# Fitting a minibinder to an Arenimonas DUF6265 protein

The target was a DUF6265 domain-containing protein from Arenimonas. Its site spanned a set of beta strands and their neighbouring loops, mixing charged side chains with hydrophobic patches.

Target sequence: MPTTETLIRPACLAMLLLVAPCRAADTDPARPDLSWLVGDWCSPAGQTRIEEHWLLRGGVLLGLGASTRGDKLTDFEYTRIEPRGTGWVFIAQPGGAPPTEFAQADSHGQRVDFRNLAHDFPQRVSYWRDDTGLHAEIAGPGRDGEQRIGFDYTACPAD

The starting design was a minibinder of 63 residues in three helices, with helix 3 lying across the target's strands.

Starting sequence: MKTLEEERQKDIDVLDTEEEKEEMRKFQDEFLKKNPPPSDEAGLRLFMFYLKRAFFKYVNSKR

Predicted starting complex, target first:
Amino acid sequence: MPTTETLIRPACLAMLLLVAPCRAADTDPARPDLSWLVGDWCSPAGQTRIEEHWLLRGGVLLGLGASTRGDKLTDFEYTRIEPRGTGWVFIAQPGGAPPTEFAQADSHGQRVDFRNLAHDFPQRVSYWRDDTGLHAEIAGPGRDGEQRIGFDYTACPAD
Amino acid sequence: MKTLEEERQKDIDVLDTEEEKEEMRKFQDEFLKKNPPPSDEAGLRLFMFYLKRAFFKYVNSKR
């Protein structure tokens, strides 16, 4: 008389193997891969062109942000994302000012969040990539709840 | 430490026309009603940098 216990054991093991990749991906302690950020990213066409450029060199993501109106530079920012412990740190220098650091708070897939609670705004910087392009968001507390400023980019046109 | 007023004027001064400068002032006023500026210099510079970027995004969406 065959019993379901023998079938359950092989089936349970196979079912566990089918789930293992998802659980392993969800619990992986390794520093997330941020290479999806690399590229030349441009805002939609408009009077002011806003761009971010990211390259990966020596395990560091090096970033440059700029906005232009015609041929006039209206602002720039040096940025980088460096390894820190088991995660990353986002470092911003608007206009080349002394750096402000945001430690990695969360990451999954092609999304990373950075946080700094030492000042009022912004307290969170986020990047994610999807089928529509690269997205950046800053956030922090406002008078009427959390305030968010988002930017949506696509690959810059070639020259 | 630069004042909020000095930072506001710096960002207004990158614009070309009086109409654009008035738009920036209004945008800054409305943003500041909802978002008190940081008290520290590094925070204020970062706040104003992204406020300016938000203004450019806003103008681009209207035009």

Every structure and binding outcome here was predicted by computation, not measured. A script chose the mutations, and each new design was built on and compared with the best so far, called the working design.

## Helix 3 and the tail

With Tyr50Asp, the predicted interface was about as good as that of the working design. The tyrosine, in helix 3, had hydrogen bonded to target Glu77 and rested against Ile138. The aspartate sat near the like-charged target Asp75, and the binder adopted a different pose, so the tie says little about aspartate's fit in the original one. The mutation was not kept.

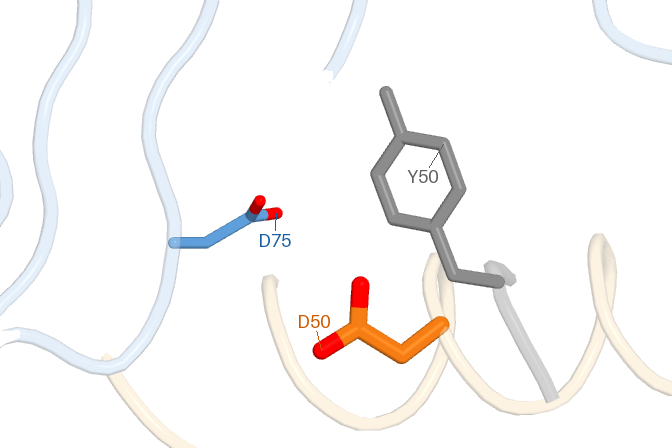
Tyr50Asp near target Asp75, with the old binder laid onto the new pose, the old side chain gray, the new one orange and the target's residues blue. Here and below, any dashes link polar atoms that lie close in one sampled model; the discussion ignores those that don't recur across predictions.

In the Arg63Leu variant, predicted binding was about as strong as before. The binder's terminal residue traded a hydrogen bond to target Gln47 for packing against it. Either contact seemed to serve, and the arginine stayed.

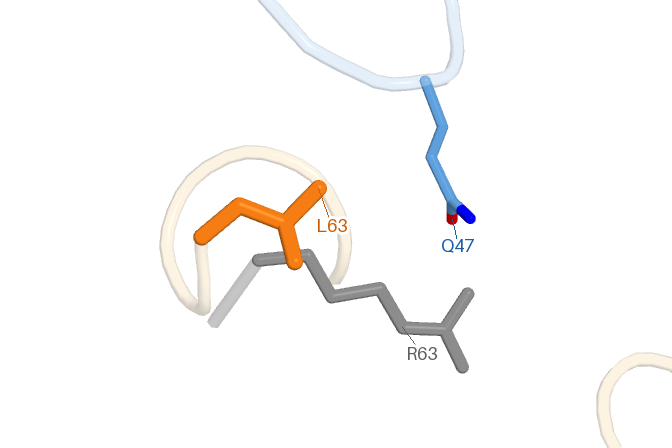
Arg63Leu beside target Gln47.

Phe49Asn loosened the predicted grip. The helix 3 ring had covered target Asp75, Phe76, Glu77 and Pro94, whereas asparagine reached only the proline. Binder Lys52 and Arg53 gained salt bridges, but these apparently could not replace the lost hydrophobic cover.

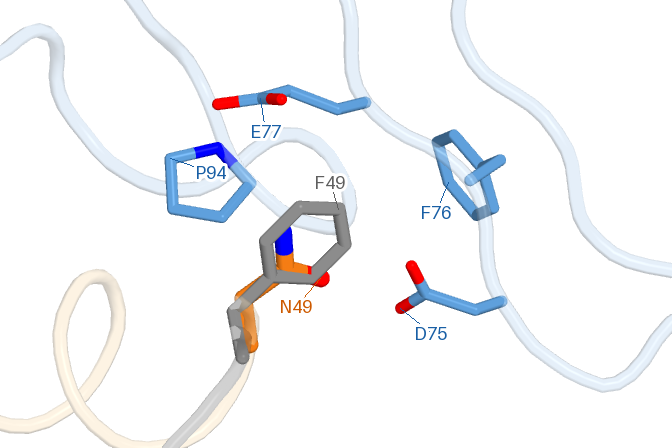
Phe49Asn with target Asp75, Phe76, Glu77 and Pro94.

Together, Pro37Ala, Phe49Glu and Arg53Ala gave a far worse predicted interface, and the binder could not be placed reliably. Its loop residue Pro37 had made no lasting contact, but Arg53 had lain against target Ile50 and Phe151 and paired with Asp75. Removing that positive charge while swapping a ring for an acid probably suited this acidic patch poorly, though no mutation was isolated.

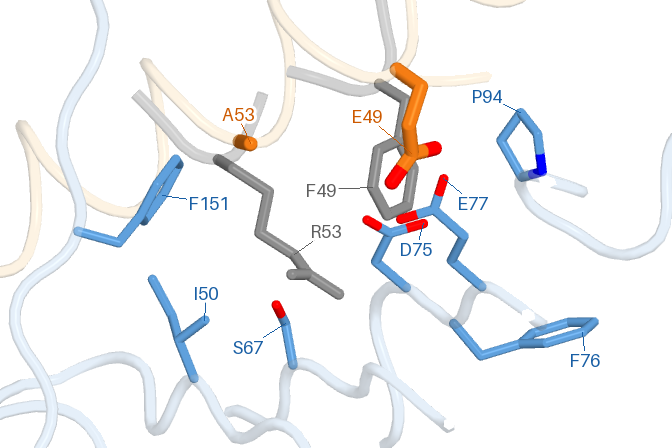
Arg53Ala and Phe49Glu with target Ile50, Asp75, Glu77, Pro94 and Phe151.

## The loop before helix 3

With Asn35Glu, Pro38Val and Asn60His, modelled binding was weaker, and the pose changed. Binder position 35 left target Gln147 and only grazed Arg69, against which the new valine packed. In helix 3, Asn60 had hydrogen bonded to the backbone of target Gln47 and Thr48, while histidine bonded to target Asp120 instead. The rearrangement cannot be pinned on any one mutation.

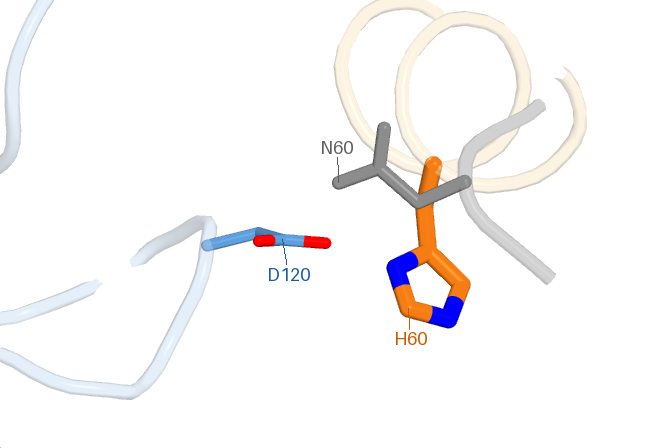
Asn60His with target Asp120, the old binder laid onto the new pose.

Asn35Ile made the predicted grip far tighter, and this became the working design. Isoleucine kept the contact with target Gln147 and added Phe121, while binder Asp40 gained a hydrogen bond to target His119 and a few helix 3 contacts dropped away. A branched hydrocarbon against an aromatic ring plausibly anchored the loop better than a polar amide could.

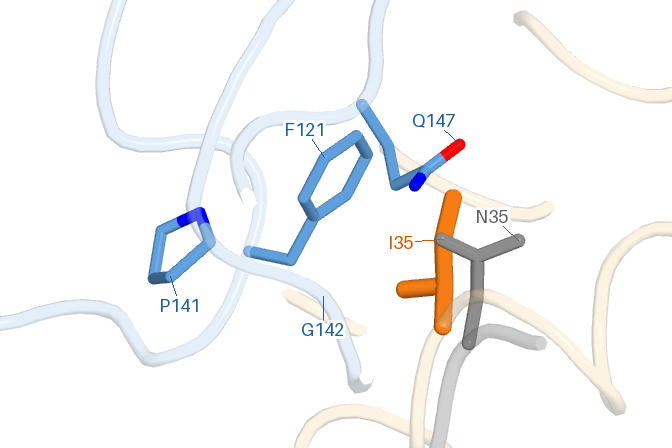
Asn35Ile among target Phe121, Pro141, Gly142 and Gln147.

## The aromatic face of helix 3

For Phe49Leu, the computed interface roughly matched that of the new working design. Leucine lost target Phe76 but still covered Asp75, Glu77 and Pro94. Set beside the asparagine result, this suggests that hydrophobic bulk mattered more here than aromaticity. Phenylalanine was retained.

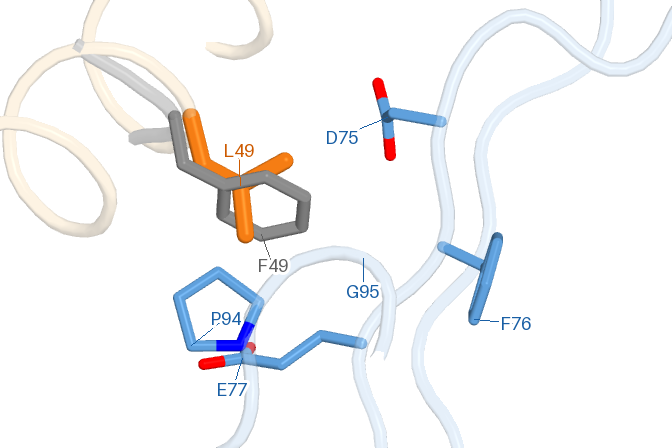
Phe49Leu with target Asp75, Phe76, Glu77 and Pro94.

Combining Gly43Glu, Tyr50Ile and Phe56Tyr left predicted binding about as strong, and none was carried forward. The glutamate reached target His119 and the backbone of Asp120, in a loop that glycine had only brushed. Isoleucine lost the hydrogen bond to target Glu77 but packed against Pro122 and Ile138, and the new tyrosine hydrogen bonded to target Thr74. Gains and losses may have cancelled.

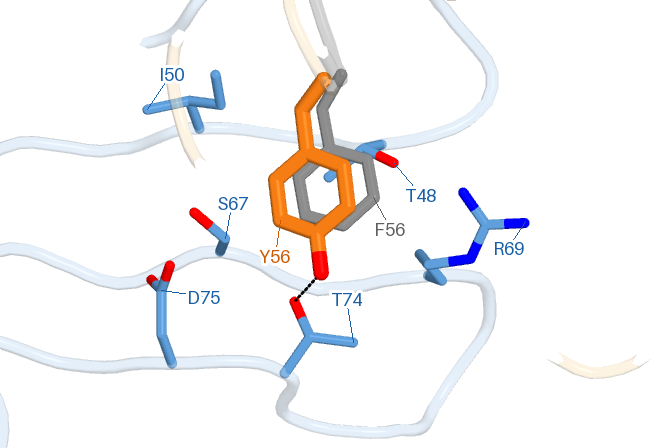
Phe56Tyr with target Thr48, Ser67, Arg69 and Thr74.

## Beside target His119 and Asp120

The modelled grip of Asp40Ser was no tighter or looser than before. The loop aspartate had hydrogen bonded to target His119 while sitting near the negative Asp120. Serine made no steady contact, perhaps shedding an attraction and a repulsion together. It was not adopted.

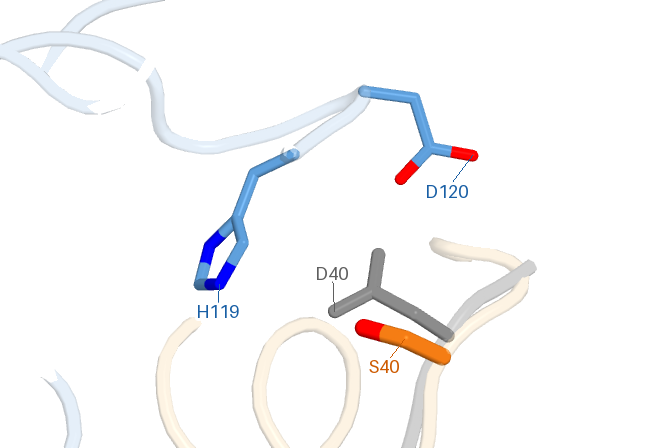
Asp40Ser near target His119 and Asp120.

Ser39Lys gave a predicted interface on a par with the working design, which stayed unchanged. This loop position kept its backbone hydrogen bond to target Asp120, and its side-chain hydrogen bond became a salt bridge. Charge pairs often add little where water competes for them, which may explain the tie.

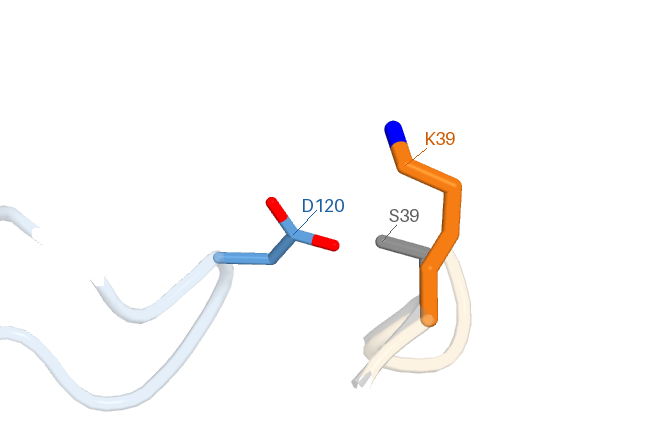
Ser39Lys beside target Asp120.

## Helices 2 and 3 across the strands

In the variant with Glu20Gly, Ala54Lys and Phe56Val, predicted binding was weaker. Glycine removed helix 2's salt bridge to target Arg69, and valine, though it touched target Thr48 and Ile50, lost the ring's contacts with Arg69 and Thr74. The lysine added contacts with target Ile149 and the Gly150 backbone. Releasing that arginine from two sides may have outweighed those gains.

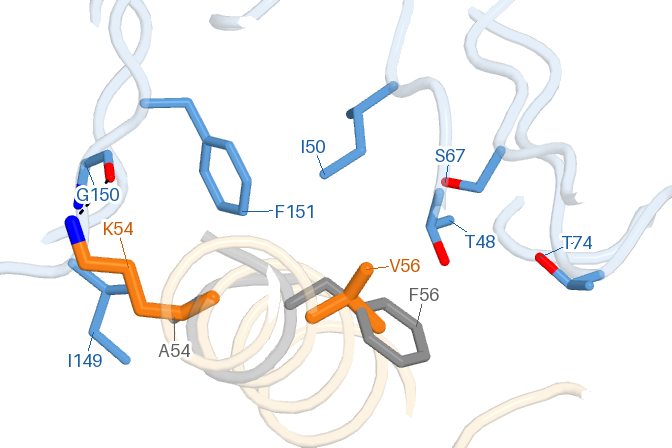
Phe56Val and Ala54Lys with target Thr48, Ile50, Ile149, Gly150 and Phe151.

Leu46Phe, Arg53Ser and Asn60Gln made the computed grip far looser. The phenylalanine reached further into the target's hydrophobic patch, meeting Phe90, Val125 and Ile138, and glutamine still bonded to target backbone. Serine, however, kept only target Phe151 and lost the salt bridge to Asp75. The missing arginine is a plausible cause, although crowding by the new ring cannot be excluded.

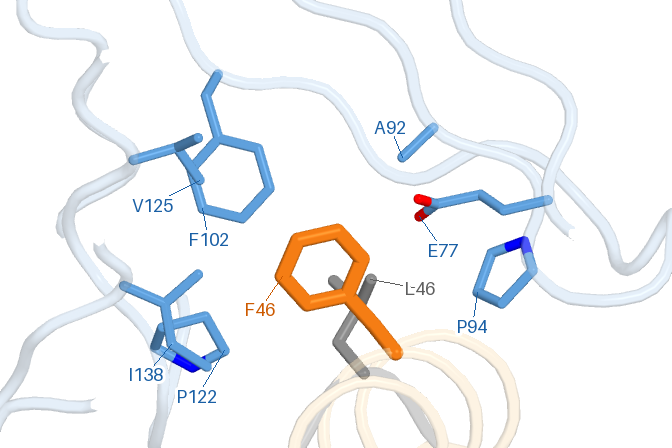
Leu46Phe among target Ala92, Pro94, Phe102, Pro122, Val125 and Ile138.

Glu20Tyr alone gave a far worse predicted interface. The salt bridge to target Arg69 disappeared, and tyrosine found no stable partner. The pose shifted, costing binder Val14 and Lys52 their hydrogen bonds to target Lys72 and Thr74, respectively. The glutamate therefore seems to have held this whole edge in register.

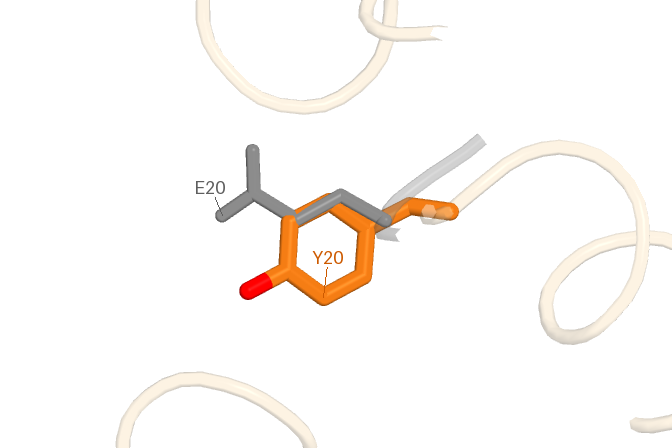
Glu20Tyr, with the old binder laid onto the new pose and no target residue close enough to draw.

With Lys34Gln, Ala54Met and Phe56Trp, binding was expected to be weaker. Glutamine kept the backbone pairing with target Arg143 but lost Gln147. Methionine added target Ile149, and tryptophan added target Ile50 and a hydrogen bond to Asp75. Elsewhere, binder Tyr50 and Lys57 lost polar links to target Glu77 and Asp152, so the extra bulk may have disturbed its neighbours.

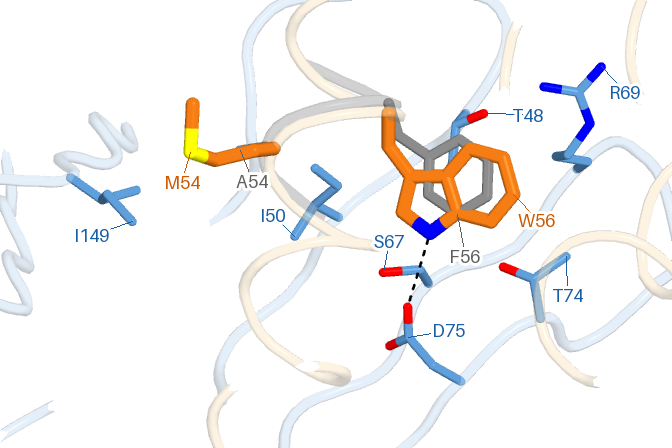
Phe56Trp and Ala54Met with target Ile50, Arg69, Thr74, Asp75 and Ile149.

## Around target Phe121 and Pro122

Lys33Gln, Ile35His and Phe47Val loosened the modelled grip. Glutamine preserved the backbone hydrogen bond to target Arg143, and histidine touched target Phe121 and Gln147 as isoleucine had. Valine kept target Phe121 but fell short of Ile149. A more polar loop residue and a smaller helix residue may both have weakened this hydrophobic cluster.

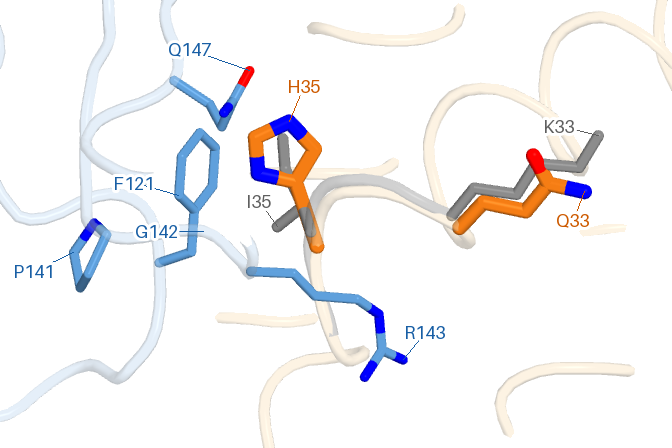
Ile35His and Lys33Gln with target Phe121, Arg143 and Gln147.

The predicted interface for Glu20Ala, Pro38Val and Leu46Lys was far worse, with no dependable pose from which to read contacts. In the working design, the glutamate had paired with target Arg69, the proline had touched target Phe121, and the leucine had nestled among target Pro94, Thr100, Phe102 and Pro122. Losing the salt bridge and bringing a charge to a greasy patch could each have been costly.

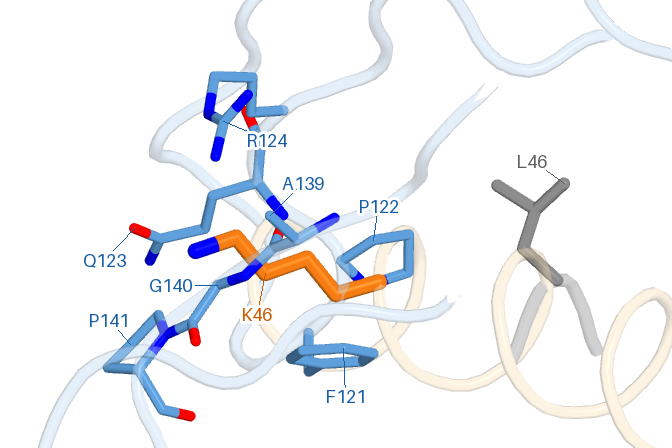
Leu46Lys, with the variant laid onto the earlier design's pose, near target Phe121, Pro122, Gln123 and Arg124.

In the variant with Phe31Thr, Ile35Lys and Leu46Met, computed binding was far weaker. Threonine lost helix 2's contact with target Ile149. Lysine still lay against target Phe121 but exchanged Gln147 for Pro141, and methionine let go of target Pro94. Hydrophobic packing seems to have thinned in several places at once, so the blame cannot be divided.

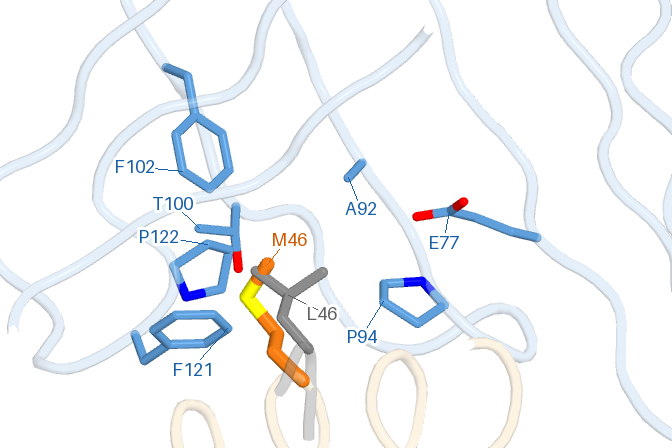
Leu46Met with target Pro94, Thr100, Phe102 and Pro122.

## The two ends of helix 3

Asn60Asp left the predicted grip about the same and was not kept. Like asparagine, aspartate sat against target Gly46 and hydrogen bonded to the backbone of Gln47 and Thr48. The two side chains share a shape and both accept hydrogen bonds, which probably counted for more than charge.

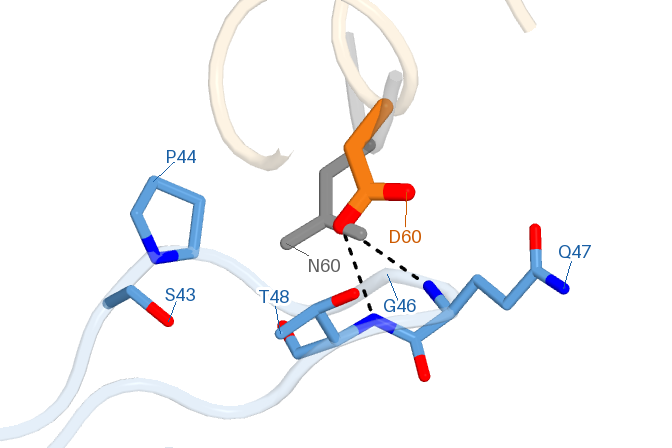
Asn60Asp beside target Gly46, Gln47 and Thr48.

Lys2Thr, Glu41Asp and Gly43Glu gave a better predicted interface, and all three were carried forward. Binder positions 2 and 41 had no steady target contact before or after. The new glutamate packed against target His119 and hydrogen bonded to the Asp120 backbone, despite the like charge nearby, and binder Asp16 gained a salt bridge to target Lys72. Gly43Glu is the visible candidate, but it had also appeared in a tied design and was never tested alone.

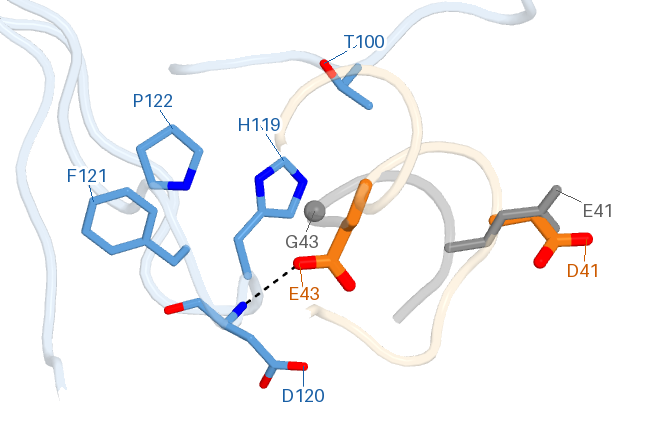
Gly43Glu and Glu41Asp with target His119, Asp120 and Phe121.

## The whole interface

The best design overall carried Lys2Thr, Asn35Ile, Glu41Asp and Gly43Glu. Its interface was predicted with confidence and ranked far above the starting one.

Final sequence: MTTLEEERQKDIDVLDTEEEKEEMRKFQDEFLKKIPPPSDDAELRLFMFYLKRAFFKYVNSKR

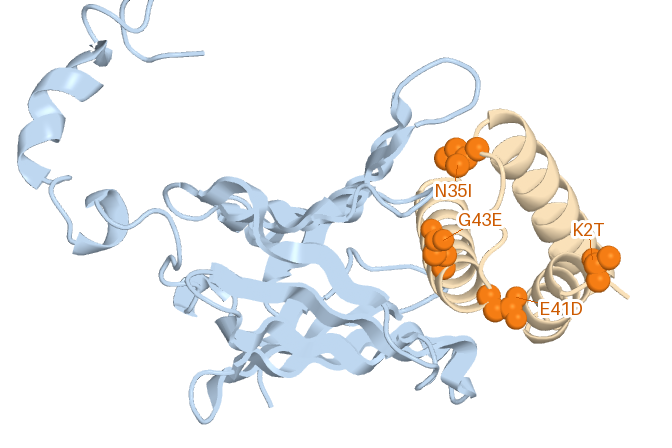
The final complex, with the target pale blue, the binder pale orange and the side chains that differ from the start as orange spheres.

The predictions favored a binder that holds both a charged edge and a hydrophobic patch of this target. Single mutations gave the clearest evidence: glutamate at binder position 20 to pair with target Arg69, isoleucine at 35 against target Phe121, and phenylalanine or leucine at 49 over target Glu77 and Pro94.

Combined mutations pointed, less certainly, to phenylalanines at binder positions 31 and 47, leucine at 46, arginine at 53 facing the target's acids, and phenylalanine or tyrosine at 56. A short hydrogen-bond acceptor suited position 60, and glutamate at 43 may have helped. Positions 39, 40 and 63 tolerated the substitutions tried.

The predictions disfavored every design that gave up binder Glu20 or Arg53, or that put polar or charged side chains in place of the hydrophobic ones at 31, 35, 46 or 49. Designs with bulkier residues at 46 or 54 gained contacts and still fared worse, so what the predictions favored was added packing that left the existing anchors in place.